Engineer: The target is a thioredoxin-dependent peroxiredoxin from Devosia.

Target sequence: MTQLKIGDIAPDFTLPRDDGSTVTLSALRGQPVVIFFYPEDDSGGCTDENREFSELAADFANRDAALIGISPDDLDKHRKFRAKYGLTVPLVADPEHKAIAGFGLWQLKKLYGREFMGLVRTSFIIGADGRVAAIVRATRIKGHAAKMLEALDGVLSGGAGKARKGGSR

Starting nanobody sequence: QVQLVESGGGLVRPGGSLRLSCAASGSISSFNGMGWYRQAPGKQRELVARITSSGRTNYADSVKGRFTISRDNAKNAVYLQMNSLKPEDTAVYYCNAVSLAPGLRTYWGQGTQVTVSS

Analyst: All structures and effects here are predictions, and none comes from a binding measurement.

Engineer: Numbering sequentially along each chain, the first step makes the nanobody mutations N32->F in CDR1 and R56->L in CDR2. What happens?

Analyst: The pair is predicted to diminish binding. N32 only grazes the target's A61 and D64, while R56 forms a salt bridge with D64. Leucine cannot supply that charge, which may matter, but the variant has no reliable pose and the mutations cannot be judged separately. The starting design remains the parent sequence.

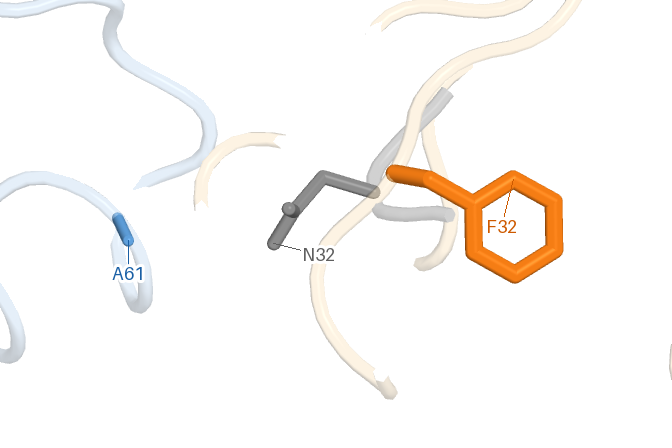
N32->F beside the target's A61, with the old side chain gray, the new one orange and target residues blue. Dashes in these pictures mark polar contacts in a single prediction; the text follows the consensus of the predictions, so the two can differ.

Engineer: What about S53->R in CDR2?

Analyst: That is a large predicted gain, and it becomes the parent sequence. S53 has no stable contact, and arginine merely brushes the target's A61, N62 and D64. However, the binder's N32 now hydrogen-bonds to the A61 backbone and to D64, and packs against D64. The benefit may be indirect, with a positive charge near that aspartate helping the neighboring loops settle.

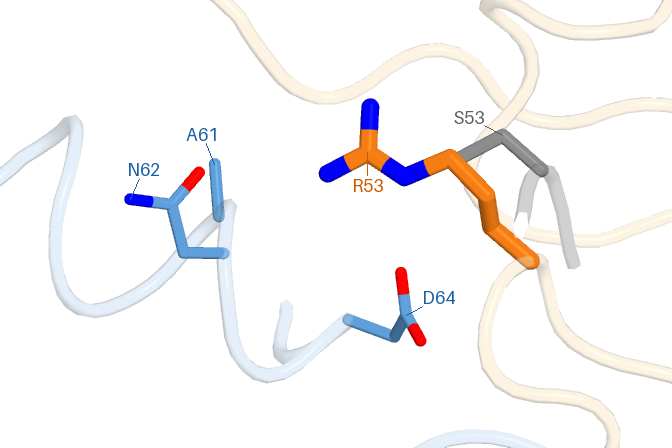
S53->R with the target's A61, N62 and D64.

Engineer: And R53->Y at the same position?

Analyst: Predicted binding is much weaker, so arginine stays. Its light contact with the target's A61, N62 and D64 gives way to an uncertain pose. Tyrosine is large but neutral, which suggests that bulk alone is not what this position needs.

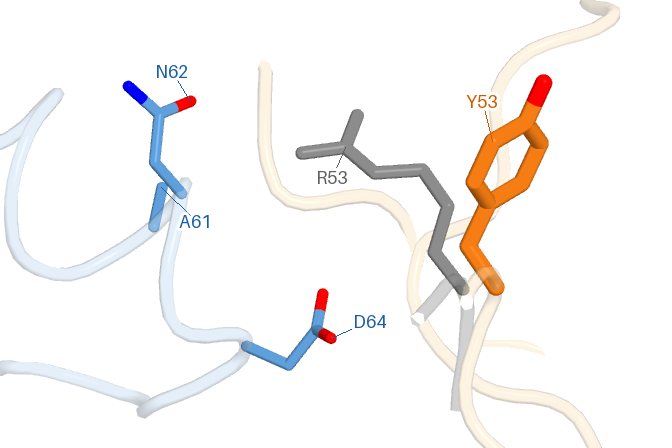
R53->Y overlaid on the parent sequence's pose, with the target's A61, N62 and D64.

Engineer: How does N58->Q in CDR2 fare?

Analyst: It is predicted to bind far more weakly and is dropped. N58 packs on the target's G30 and hydrogen-bonds to its backbone. Glutamine lies against G30 and A128 but loses the bond, perhaps because its amide sits a carbon farther out. Elsewhere, the salt bridge from the binder's R105 to the target's D19 also disappears.

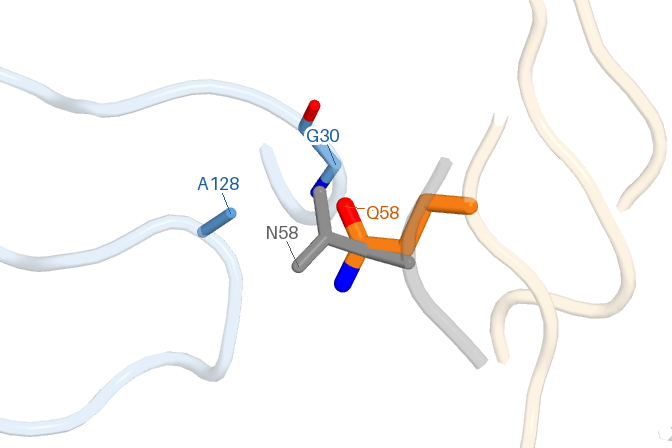
N58->Q with the target's G30 and A128.

Engineer: What does G33->D do in CDR1?

Analyst: It brings a large predicted loss, so glycine is kept. G33 just grazes the target's Q31, and the aspartate variant cannot be placed with confidence. There may be little room for a side chain here, or the loop may need glycine's flexibility.

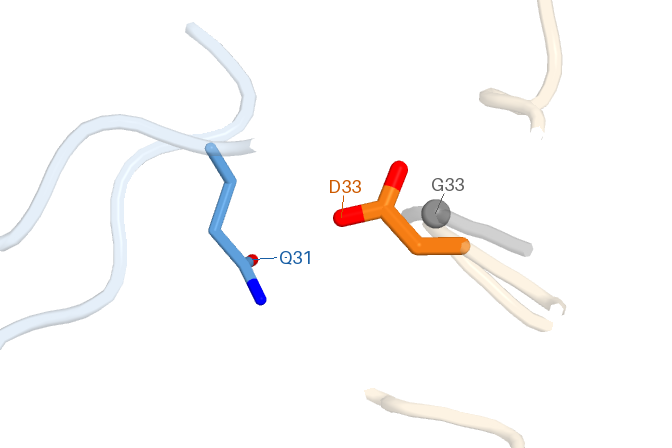
G33->D beside the target's Q31.

Engineer: Suppose S54->R in CDR2 comes with L104->W in CDR3.

Analyst: Together they are predicted to bind much worse, and neither is kept. S54 hydrogen-bonds to the target's D64 through both backbone and side chain, whereas arginine bonds to the N62 backbone instead. L104 packs on the target's V23 and L28, with a backbone bond to R17. Tryptophan retains R17 and L28 but leaves V23, spreading over A66, L67, I68 and P90 and bonding to the L67 backbone. The broader contact does not rescue the pair, though either mutation could be responsible.

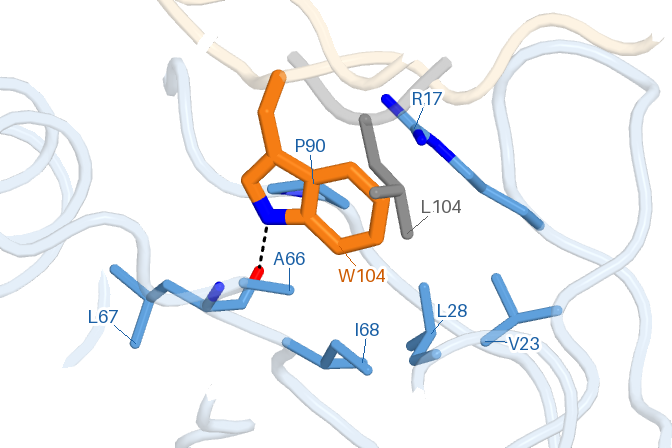
L104->W with the target's R17, V23, L28, A66, L67, I68 and P90.

Engineer: Back in CDR2, what about R53->H?

Analyst: Histidine is predicted to diminish binding sharply, so the parent sequence stands. Arginine skims the target's A61, N62 and D64, while histidine yields no dependable pose. Like serine and tyrosine, it lacks a long, reliably positive side chain, a plausible reason why all of them trail arginine.

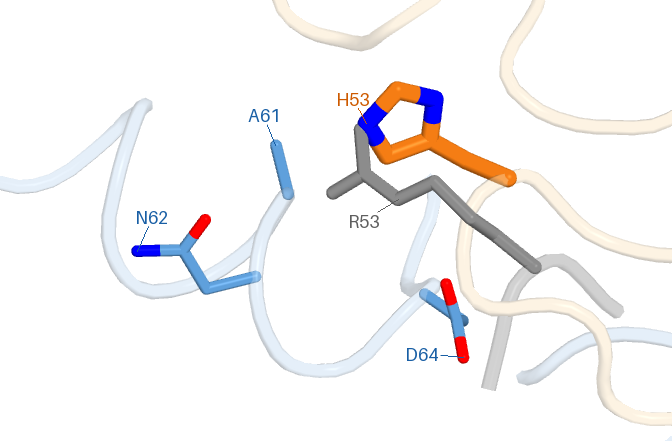
R53->H with the target's A61, N62 and D64.

Engineer: Next come G33->R in CDR1 and S54->K in CDR2.

Analyst: Predicted binding is far weaker, and both are discarded. G33 sits lightly against the target's Q31 and S54 bonds to D64, but the variant has no trustworthy pose. Long side chains may crowd either site. Adding positive charge near D64 is evidently no general recipe.

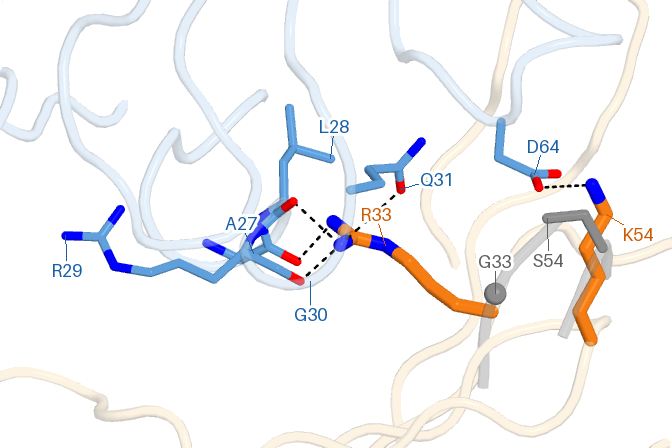
G33->R and S54->K with the target's A27 through Q31 and D64.

Engineer: What follows from R56->T in CDR2?

Analyst: A large predicted loss, so R56 stays. In the present parent sequence it hydrogen-bonds to the backbone of the target's R63, while threonine, probably too short, makes no lasting contact. Other binder residues suffer too: N32 stops packing on D64, Y37 loses its bond to the S26 backbone, and R50 no longer packs on Q31.

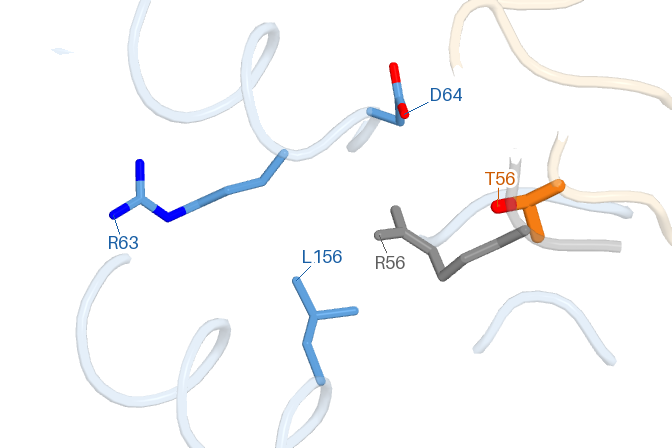
R56->T with the target's R63, D64 and L156.

Engineer: And R50->K in CDR2 with T106->D in CDR3?

Analyst: That variant is predicted to bind much more weakly and is set aside. R50 hydrogen-bonds to the backbone of the target's A27 and R29 and packs on G30 and Q31, while T106 only brushes L28. The variant's pose is unresolved. Lysine keeps the charge but lacks arginine's branched array of hydrogen-bond donors, although an aspartate near the hydrophobic L28 could also be costly.

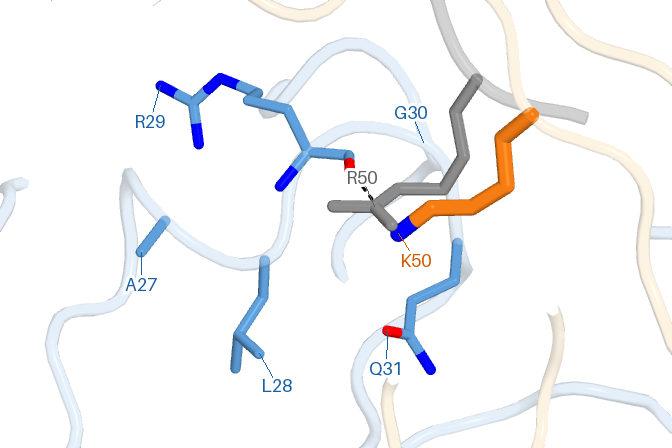
R50->K with the target's A27 through Q31.

Engineer: How about R56->W in CDR2?

Analyst: It is predicted to bind far worse, so arginine is retained. R56 reaches the backbone of the target's R63, but no convincing pose emerges with tryptophan. Taken with leucine and threonine, this suggests that the site prefers a long, flexible, positive side chain.

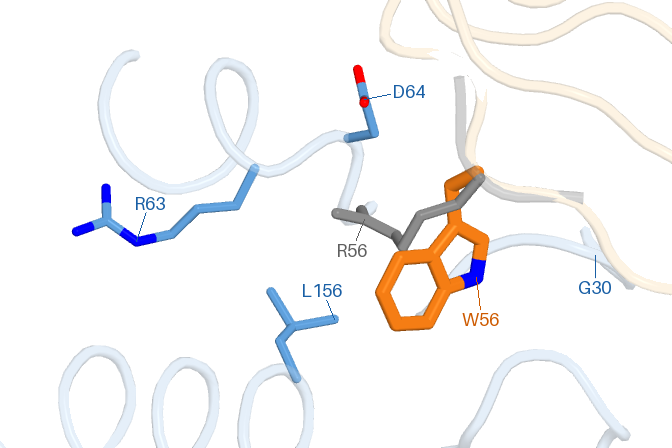
R56->W overlaid on the parent sequence's pose, with the target's G30, R63, D64 and L156.

Engineer: What if CDR2 takes both R50->Y and N58->A?

Analyst: The result is a predicted loss, and the parent sequence is unchanged. Tyrosine still packs on the target's G30 but gives up R50's backbone bonds to A27 and R29 and its contact with Q31. Alanine loses N58's bond to G30 and hardly reaches it. Both loosen the hold on this target loop, so their shares are unclear.

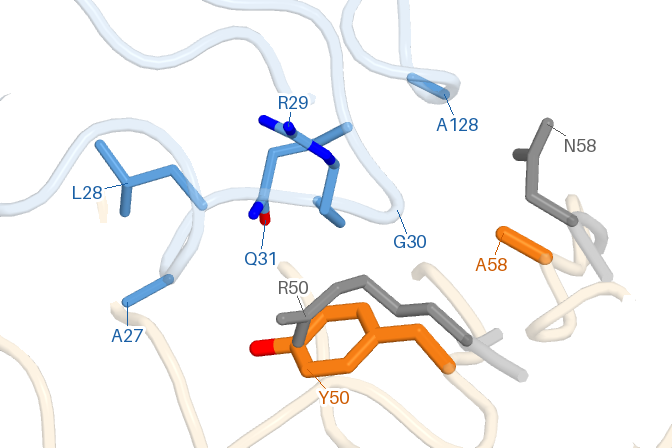
R50->Y and N58->A with the target's A27 through Q31 and A128.

Engineer: What is the effect of V98->I in CDR3?

Analyst: It is predicted to boost binding and joins the parent sequence. Valine packs on the target's L28, and isoleucine keeps that contact while also reaching Q31. The extra carbon probably fills a small gap while preserving the branched, hydrophobic character.

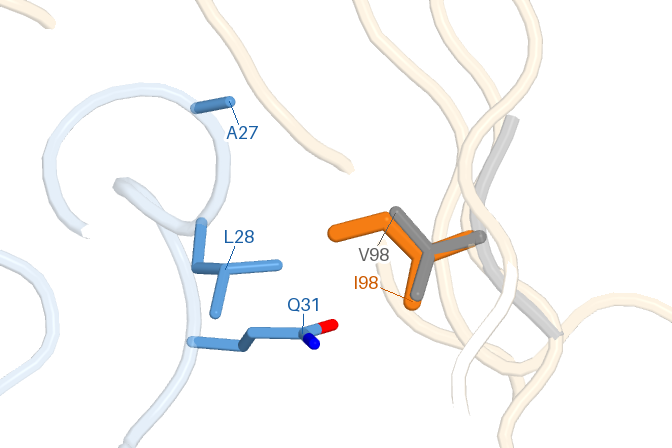
V98->I with the target's A27, L28 and Q31.

Engineer: And G55->E in CDR2?

Analyst: Predicted binding is essentially unchanged, and the parent sequence keeps glycine. Neither residue holds a contact with the target, so the glutamate presumably faces solvent.

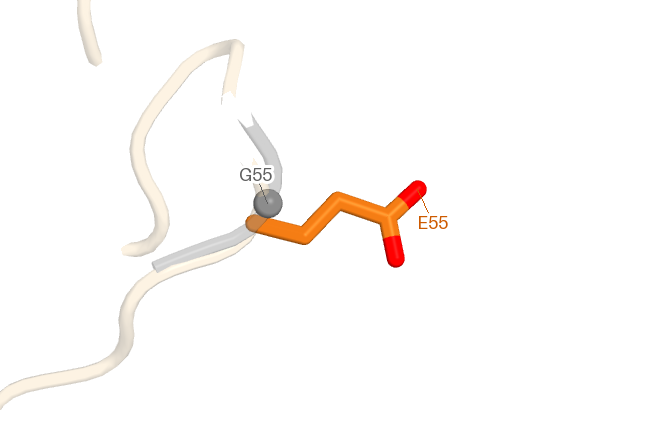
G55->E, with no target residue near enough to be drawn.

Engineer: What about S54->Y together with G55->D in the same loop?

Analyst: Predicted binding is much weaker, and neither carries forward. Tyrosine loses serine's hydrogen bonds to the target's D64 and only skims N62 and D64, while position 55 still makes no stable contact. The binder's Y37 and R50 also lose their bonds to the S26 and A27 backbone, respectively, and I98 leaves Q31. Since glutamate is tolerated at 55, the tyrosine is the likelier cause, though it is not tested alone.

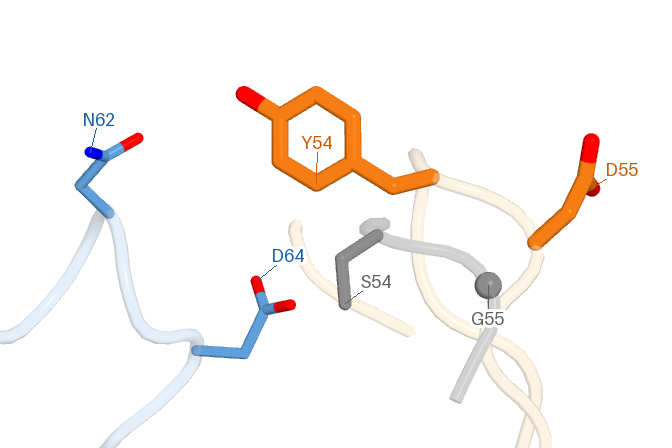
S54->Y and G55->D with the target's N62 and D64.

Engineer: How do N58->F in CDR2 and P102->A in CDR3 fare?

Analyst: The pair is predicted to bind more tightly and becomes the parent sequence. N58 by now packs on the target's G30 and A128 and bonds to the G30 backbone. Phenylalanine gives up the bond but extends the packing to D129, so a broad ring may compensate where glutamine and alanine do not. P102 has no stable contact, and alanine just brushes the target's R17. Removing proline might also relax CDR3, so neither mutation gets sole credit.

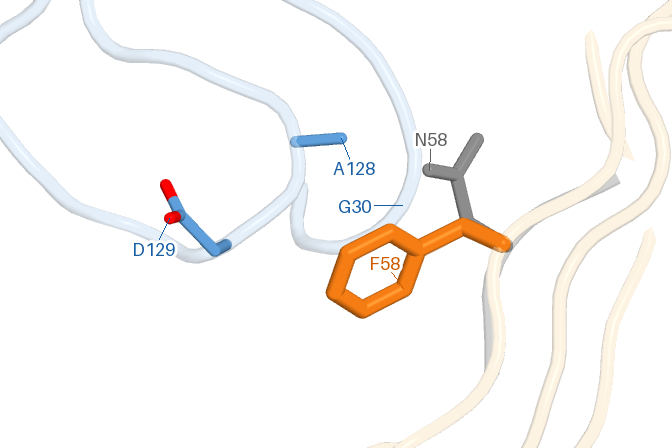
N58->F with the target's G30, A128 and D129.

Engineer: And L104->H in CDR3?

Analyst: That is a large predicted loss, so leucine stays. Histidine leaves the target's V23 and L28 for A66, L67, I68 and P90, and bonds to the L67 backbone. The backbone bond to R17 passes from position 104 to the binder's G103, suggesting a shifted loop. Both rings tried here abandon V23, so leucine probably fits this hydrophobic patch better.

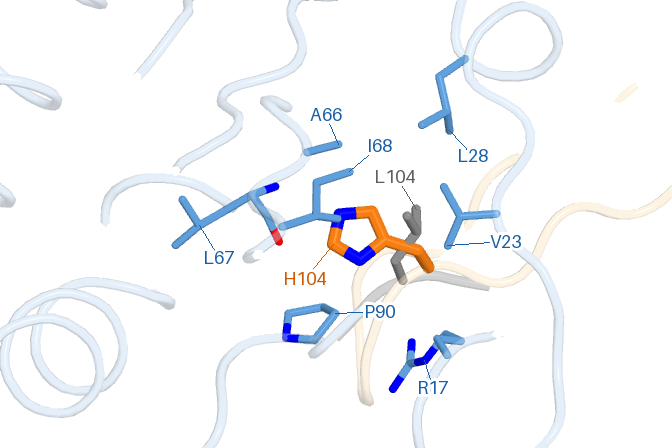
L104->H with the target's R17, V23, L28, A66, L67, I68 and P90.

Engineer: Which design is best overall?

Analyst: The one carrying S53->R, N58->F, V98->I and P102->A. It is predicted to bind far more tightly than the start, with a confidently modelled interface.

Final sequence: QVQLVESGGGLVRPGGSLRLSCAASGSISSFNGMGWYRQAPGKQRELVARITRSGRTFYADSVKGRFTISRDNAKNAVYLQMNSLKPEDTAVYYCNAISLAAGLRTYWGQGTQVTVSS

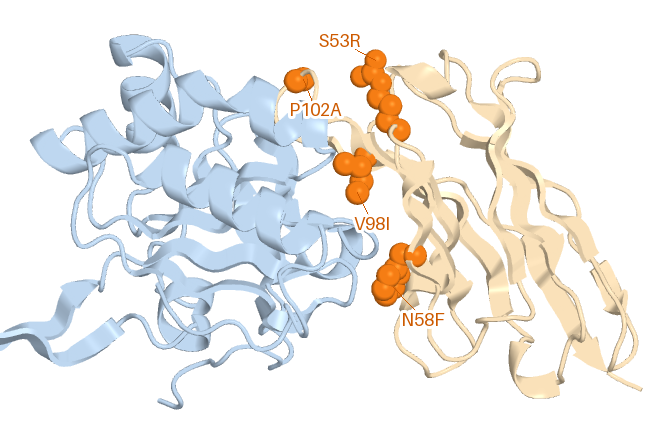
The whole final complex, with the target pale blue, the binder pale orange and side chains that differ from the start as orange spheres.

Engineer: What does this target want from a binder?

Analyst: The predictions favor hydrogen-bond donors for the exposed backbone at the target's S26, A27 and R29, supplied by the binder's Y37 and R50. Around the target's D64 they favor the small polar N32 and S54, with arginines at binder positions 53 and 56, although R56 ends up packing on the target's L156.

They also favor aliphatic side chains in CDR3: I98 against the target's L28 and Q31, L100 against A61 and D64 through A66, and L104 against V23 and L28. The binder's F58, in company with A102, covers the target's G30, A128 and D129. Its R105 pairs with the target's D19, while framework residues L47 and W108 rest on R29 and A27.

The predictions disfavor replacing the arginines at binder positions 50, 53 and 56, adding a charged side chain at 33, enlarging S54, or placing glutamine at 58 or a ring at 104. The evidence at 50 and 54 comes only from paired mutations, so it is less certain.